A tyrosine on one of the target's helices stood out in the binding site, its aromatic ring and hydroxyl offering both a nonpolar surface and a hydrogen-bonding partner. The target was an ead/Ea22-like family protein from Enterobacter, possibly a single domain of it, and the binder was an 85-residue helical minibinder. All structures and binding effects were computed rather than measured, and may be mistaken.

Target sequence: MSNIDKRALREAAEKAITDDHTQDEWFHYLRLSTPGTVLALLDELEAKDKQIGDLKATAAHSNAGWKEAHEQEARAEAAEKRIAELQAPAPELKMAHLINKFYERYPLAEFKSDTERSAALGYFMAGAELQCFGEFINYAELMGDE

Starting binder sequence: SEERLEELEEELEDLESRIRMLENMIKMLRKAYLKAQKNGSSSEKIQMLARMLEELIEVRQYYREEYEETLEEYEEVKEEIEESN

Folding the sequences together gives this model.
């Protein structure tokens, strides 16, 4: 196929196709456009069509791989976000809020005395300290042996 | 009106109870905080005591404000009753 002079063949065909071509122009075209030359051009066209098809398939495969990688990255980002949400500290529990809820739930009238409610709050505070700080406050240790 | 006065008296008594308990806890925590500093307790322990002290002071201030508002209403209702009698 590399031996076909496509420019010369085109020029010869353009001259031979006119109504006023000379006999020499016609024979020149016929000499260049042998059955072997026509078949070689058709073979070259078929080879190029196959090459275009192969390139399109490669491009489509590469696009699918890129799309899959992007989708996996999106899934990884979503999973990281869910892990961060699960590992985020709970909304900060405020001791003030817990004490307000204690007094809202346990009005003074429900107790025999102010001393009884104060003792109940004392036990509630131990739980609130654990929830808010992760440990109990050891007042005896901090105050010494007083 | 007299029923309202009784309700306000109960609210004032409840608020006084809350404030008194918070004052006792704040007093104890101030002593613990100062002693922890003097004894060289960990920075983490000192910050925990400071945070708890801050929270108790916040709640006490909230109830002191509620007490003052309730007392003001109590005095208004009491004056209305006295003027009607």
């Amino acid at each position: 196929m590399s031996n076909i002079d496509k420019r010369a063949l085109r020029e010869a065909a353009e001259k031979a196709i006119t109504d006023d071509h000379t006999q020499d122009e016609w024979f020149h075209y016929l000499r260049l456009s042998t059955p072997g030359t026509v078949l070689a051009l058709l073979d070259e066209l078929e080879a190029k069509d196959k090459q275009i098809g192969d390139l399109k398939a490669t491009a489509a495969h590469s696009n699918a791989g890129w799309k899959e990688a992007h989708e996996q990255e999106a899934r990884a980002e979503a999973a990281e976000k869910r892990i961060a949400e699960l590992q985020a500290p709970a909304p900060e529990l405020k001791m003030a809020h817990l004490i307000n809820k204690f007094y809202e739930r346990y009005p003074l009238a429900e107790f025999k005395s102010d001393t009884e409610r104060s003792a109940a709050l004392g036990y509630f505070m131990a739980g609130a300290e654990l929830q808010c700080f992760g440990e109990f406050i050891n007042y005896a240790e901090l105050m010494g042996d007083e | 009106s007299e029923e309202r006065l009784e309700e306000l008296e109960e609210e004032l008594e409840d608020l006084e109870s809350r404030i008194r308990m918070l004052e006792n806890m704040i007093k104890m925590l101030r002593k613990a905080y100062l002693k922890a500093q003097k004894n060289g307790s960990s920075s983490e322990k000192i910050q925990m005591l400071a945070r708890m002290l801050e929270e108790l002071i916040e709640v006490r201030q909230y109830y002191r404000e509620e007490y003052e508002e309730t007392l003001e209403e109590y005095e208004e209702v009491k004056e209305e009753i006295e003027e009607s009698n």

That tyrosine was Tyr103. Each mutant was made from, and compared with, the running best, initially the starting design.

## Mutant 1: M21F

Met21, on the binder's first helix, lay against target Ser118 and Leu121. Phenylalanine there was predicted to destabilize the complex. The ring kept both contacts and reached target Met125, but the binder shifted, suggesting that a rigid, bulky group fitted poorly.

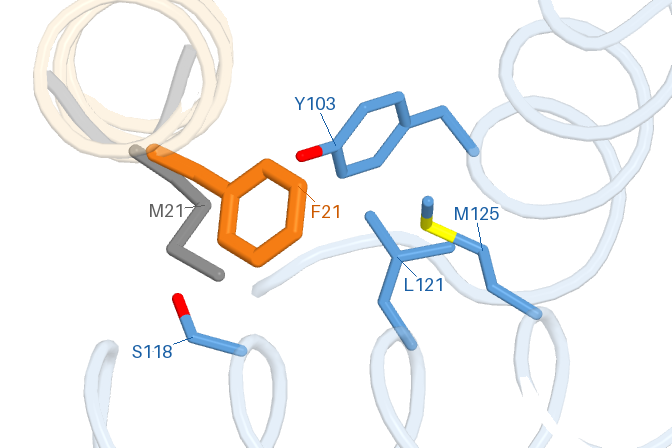
M21F near target Tyr103, Ser118, Leu121 and Met125, with the old side chain gray, the new one orange and target residues blue. Only one of the repeated predictions is pictured each time, with dashes for its possible hydrogen bonds; the discussion ignores those that don't recur across predictions.

## Mutant 2: E55A

Glu55, on the binder's second helix, touched target Lys94 and Met95 and hydrogen-bonded to the Ala96 backbone. The mutation was predicted to stabilize the complex and entered the running best. In a shifted pose, alanine nestled against Met95 and Ala96, probably avoiding the cost of burying a carboxylate on this nonpolar patch.

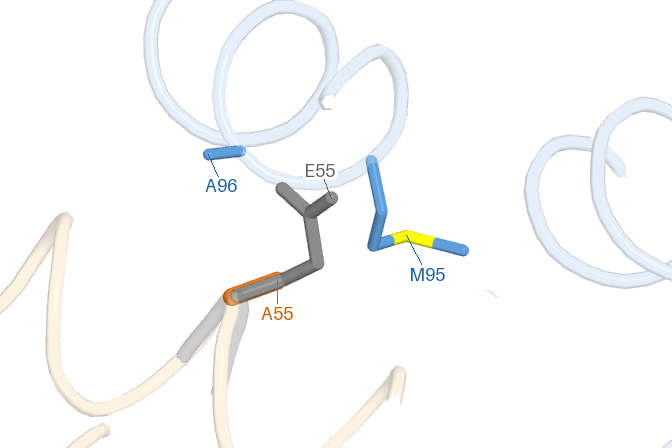
E55A beside target Met95 and Ala96.

## Mutant 3: K45V+A50T

On the second helix, binder Lys45 grazed target Glu141 and Leu142, while Ala50 had no lasting contact. Predicted stability was essentially unchanged. Val45 met Leu142 and Thr50 stayed free, but the pose moved and binder Glu44 approached target Glu135, a repulsion that may have offset any gain.

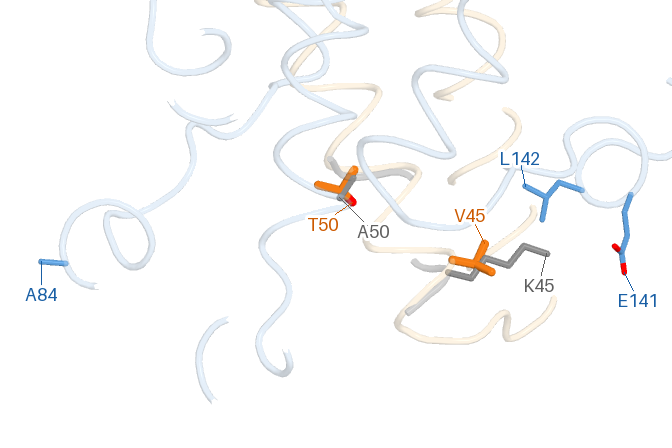
K45V+A50T with target Ala84, Glu141 and Leu142.

## Mutant 4: D14A

Asp14, on the binder's first helix, touched target Leu108 and hydrogen-bonded to its backbone, and held Arg117 through a salt bridge and a backbone hydrogen bond. Alanine was predicted to destabilize the complex severely. No reliable binding arrangement emerged, implying that the carboxylate anchored this end of the interface.

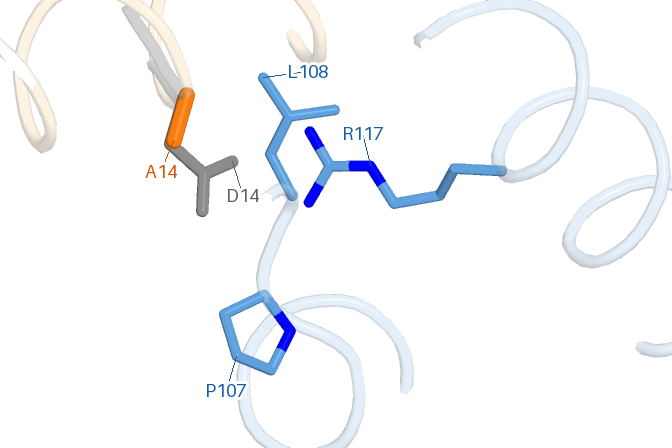
D14A laid onto the earlier pose, near target Pro107, Leu108 and Arg117.

## Mutant 5: E54L

Binder Glu54, on the second helix, had no persistent partner. With leucine, the complex was predicted to be about as stable as before. The new side chain only brushed target Glu92, apparently finding little nonpolar surface to cover.

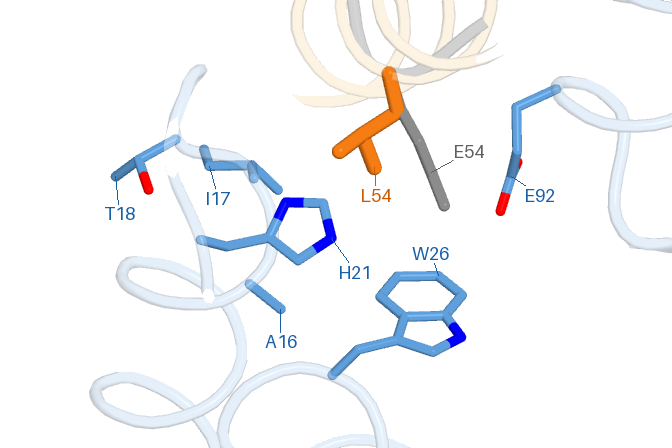
E54L with target residues including His21, Trp26 and Glu92.

## Mutant 6: L56M

Leu56, on the binder's second helix, made glancing contact with target Ile99 and Met125. The prediction showed no appreciable change in stability. Methionine sat more closely against both, perhaps paying for that fit with lost flexibility.

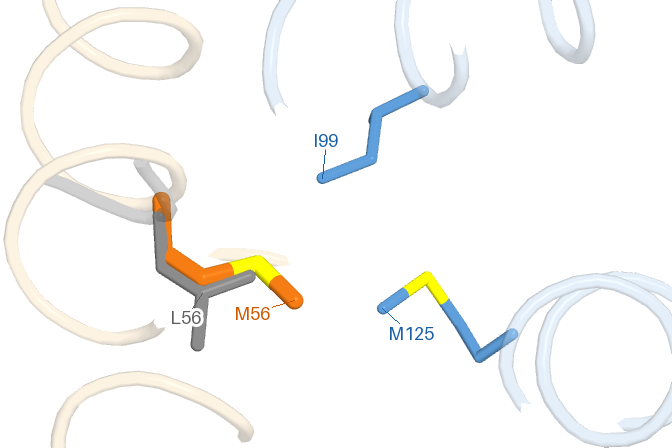
L56M near target Ile99 and Met125.

## Mutant 7: Y63I

Further along that helix, binder Tyr63 hydrogen-bonded to target Asn100 and rested against Tyr103. This mutation was predicted to destabilize the complex. Isoleucine, shorter and without a hydroxyl, kept neither interaction, and new contacts from binder Glu58 and Val59 evidently did not compensate.

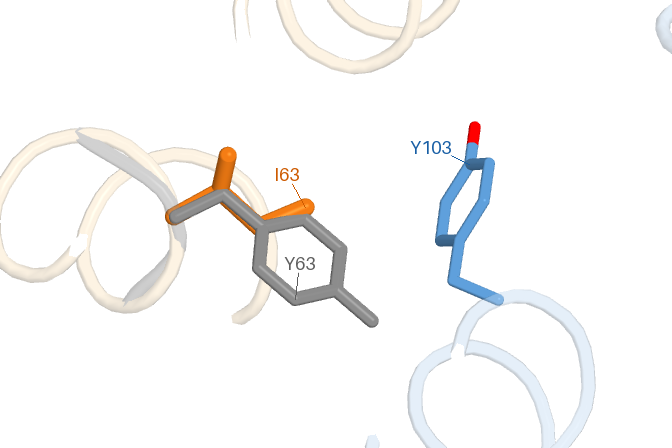
Y63I near target Tyr103.

## Mutant 8: R51Y+I57T

On the second helix, binder Arg51 leaned on target Phe133, and Ile57 made no regular contact. Together the mutations left predicted stability much the same. Tyr51 touched Pro91 and Phe133, and Thr57 reached target Glu77. Binder Met52, however, lost target Met125 and Glu129, so gains and losses may have cancelled.

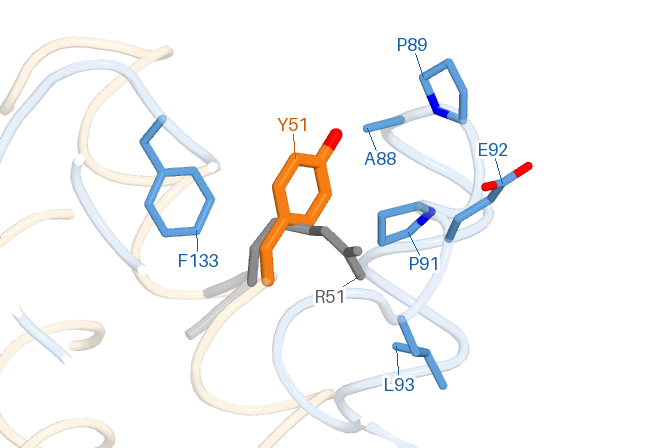
R51Y among target Pro91, Glu92, Leu93 and Phe133.

## Mutant 9: R64N

Binder Arg64, on the second helix, did not consistently engage the target. Asparagine was predicted neither to stabilize nor to destabilize the complex. Although the pose shifted, it also found no partner, as expected outside the interface.

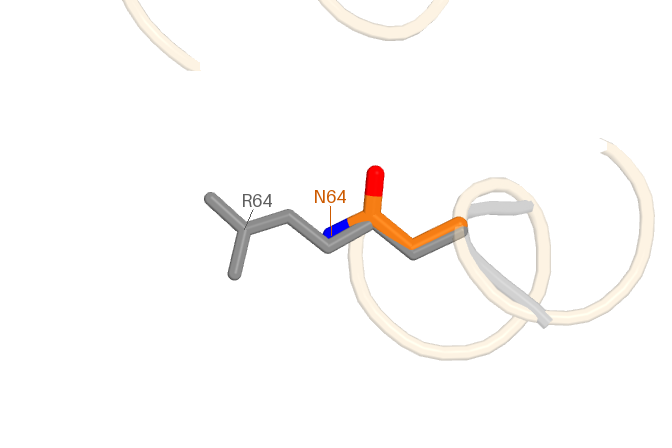
R64N, with no target residue close enough to draw.

## Mutant 10: K45I+Y63S

Binder Lys45 lightly touched target Glu141 and Leu142, and Tyr63 engaged Asn100 and Tyr103. The pair was predicted to destabilize the complex. Ile45 lay against Leu142, whereas Ser63 lost both partners, although binder Met21 and Leu22 now touched Tyr103. Given Y63I, removal of the tyrosine was the likelier cause, though this mutant did not isolate it.

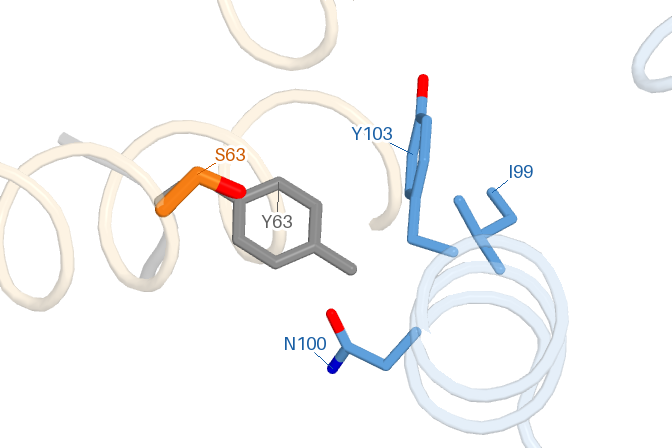
Y63S with target Ile99, Asn100 and Tyr103.

## Mutant 11: E13W

Glu13, on the binder's first helix, rested against target Leu108. Tryptophan made little difference to predicted stability. The pose moved and the large ring only skimmed Leu108, suggesting that this edge offered no pocket to fill.

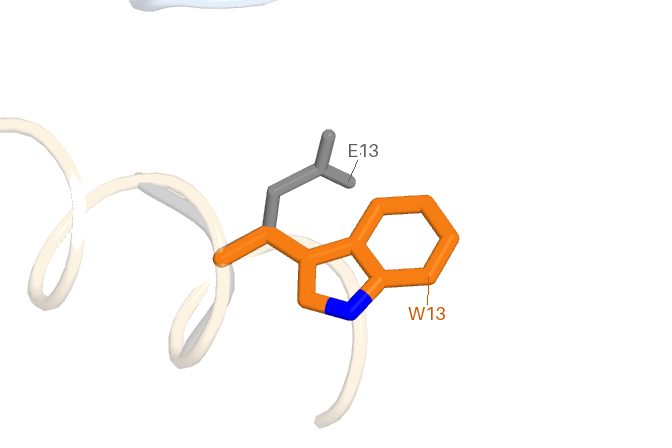
E13W, with no target residue near enough to show.

## Mutant 12: E54I+R60K

Neither Glu54 nor Arg60, both on the binder's second helix, had a steady partner. A large destabilization of the complex was predicted. Ile54 met target Lys81, Ala84, Glu85 and Pro91, while Lys60 formed salt bridges with Glu73 and Glu77. These contacts lay mostly outside the main site, and binder Glu23 came near Glu73, a like charge. A less favorable arrangement was plausible, but neither mutation could be singled out.

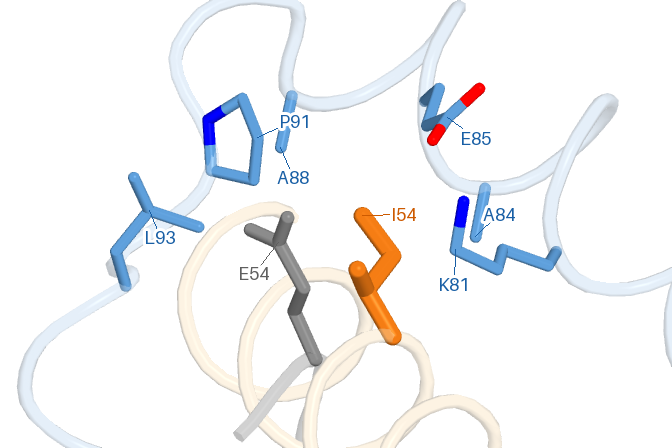
E54I near target Lys81, Ala84, Glu85 and Pro91.

## Mutant 13: M25F

Met25, on the binder's first helix, lay against target Met125. Phenylalanine was predicted to destabilize the complex. It touched Leu121 as well as Met125, so the contacts did not explain the result; a flexible chain may simply have fitted better.

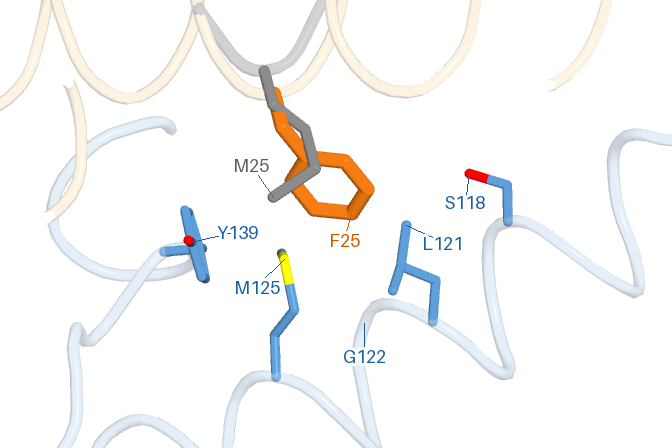
M25F with target Leu121, Gly122, Met125 and Tyr139.

## Mutant 14: M21Q

Binder Met21 still touched target Ser118 and Leu121. Glutamine was predicted to stabilize the complex, and this mutant became the running best. With the pose shifted, Gln21 stayed against Ser118 and hydrogen-bonded to Tyr103 and to both the side chain and backbone of Asp114. A slender amide probably satisfied polar groups that neither methionine nor phenylalanine could.

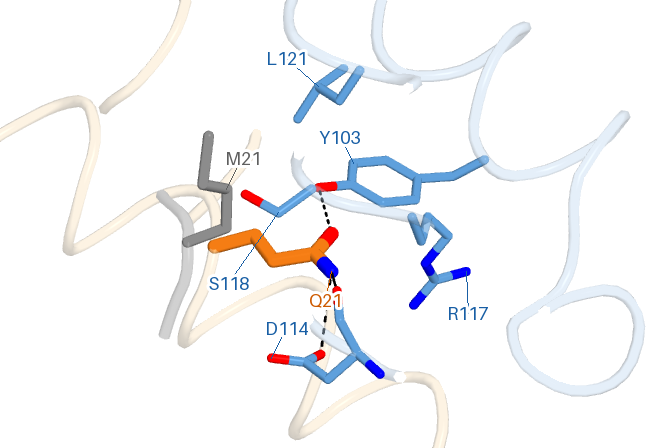
M21Q among target Tyr103, Asp114, Arg117, Ser118 and Leu121.

## Mutant 15: N39H+R51T

Asn39, at the end of the binder's first helix, had no lasting contact, while Arg51 touched target Glu92 and Phe133. The two mutations were predicted to stabilize the complex and were carried forward. His39 met Met143 and Gly144, and Thr51 added Pro91 to the earlier partners. As the pose shifted, binder Ala32, Ala36 and Ser41 gained contacts with target Leu142 or Met143, while Met28 and Met52 lost some of theirs. Closer engagement of the target's C-terminal end may have helped, but the mutations' contributions could not be separated.

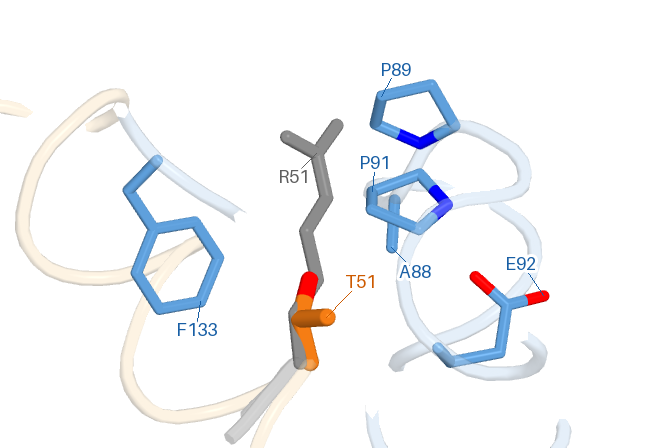
R51T near target Pro91, Glu92 and Phe133.

## Mutant 16: E58I

Glu58, on the binder's second helix, brushed target Leu93 and Ala96. Predicted stability remained about level. Isoleucine settled against Ala96, but binder Gln21 lost a hydrogen bond to target Arg117, possibly cancelling the benefit.

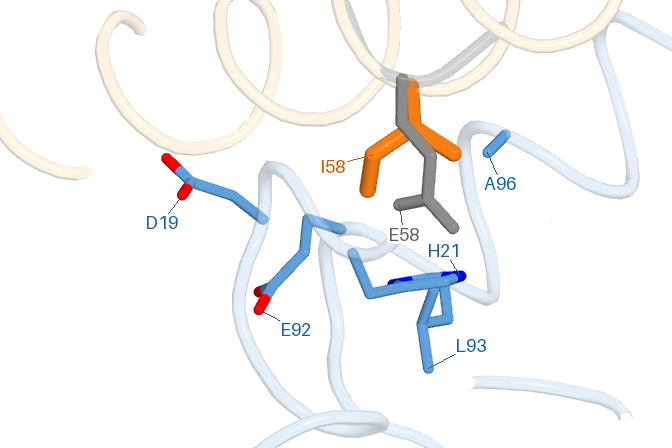
E58I with target residues including Glu92, Leu93 and Ala96.

## Mutant 17: E16K

Binder Glu16, on the first helix, had no regular target partner. Reversing its charge had no clear effect on predicted stability. Lysine likewise stayed clear of the target, consistent with a solvent-exposed position.

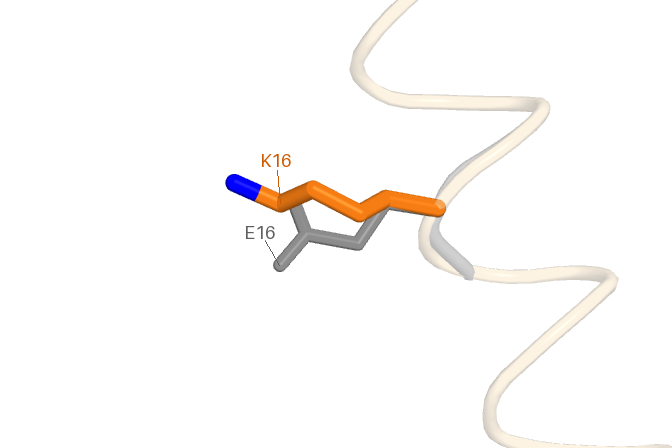
E16K, with no target residue within drawing range.

## Final design

The best design overall was mutant 15, carrying M21Q+N39H+R51T+E55A. It was predicted to form a far more stable complex than the starting design, and its interface was modelled with confidence.

Final binder sequence: SEERLEELEEELEDLESRIRQLENMIKMLRKAYLKAQKHGSSSEKIQMLATMLEALIEVRQYYREEYEETLEEYEEVKEEIEESN

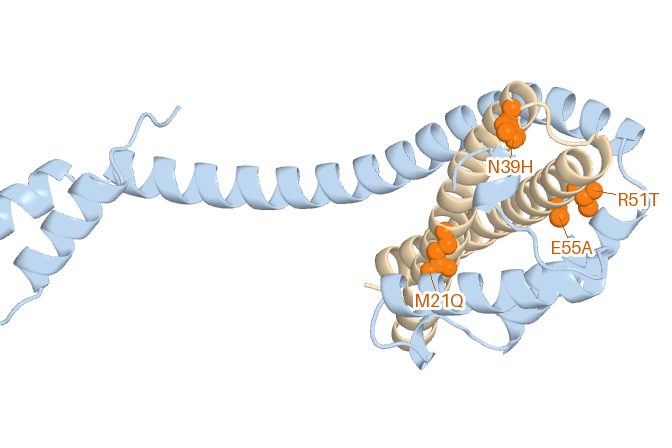
The final complex, with the target pale blue, the binder pale orange and side chains that differ from the start as orange spheres.

The predictions favored a binder with polar anchors beside a nonpolar face. Binder position 14 called for a carboxylate facing target Arg117 and the Leu108 backbone, position 21 for an amide reaching Tyr103 and Asp114, and position 63 for a tyrosine spanning Asn100 and Tyr103. On the nonpolar face, flexible methionine suited position 25 against target Leu121 and Met125, and small alanine suited position 55 against Met95 and Ala96. Binder Met48, Leu49 and Met52 covered the region around target Phe133 and Ile137, although they were never varied. His39, by target Met143, and Thr51, by Pro91 and Phe133, were favored as a pair.

The predictions argued against removing Asp14 or Tyr63, placing phenylalanine at 21 or 25, keeping glutamate at 55, or combining E54I+R60K. Extra nonpolar contact alone, particularly at the rim, brought no predicted gain.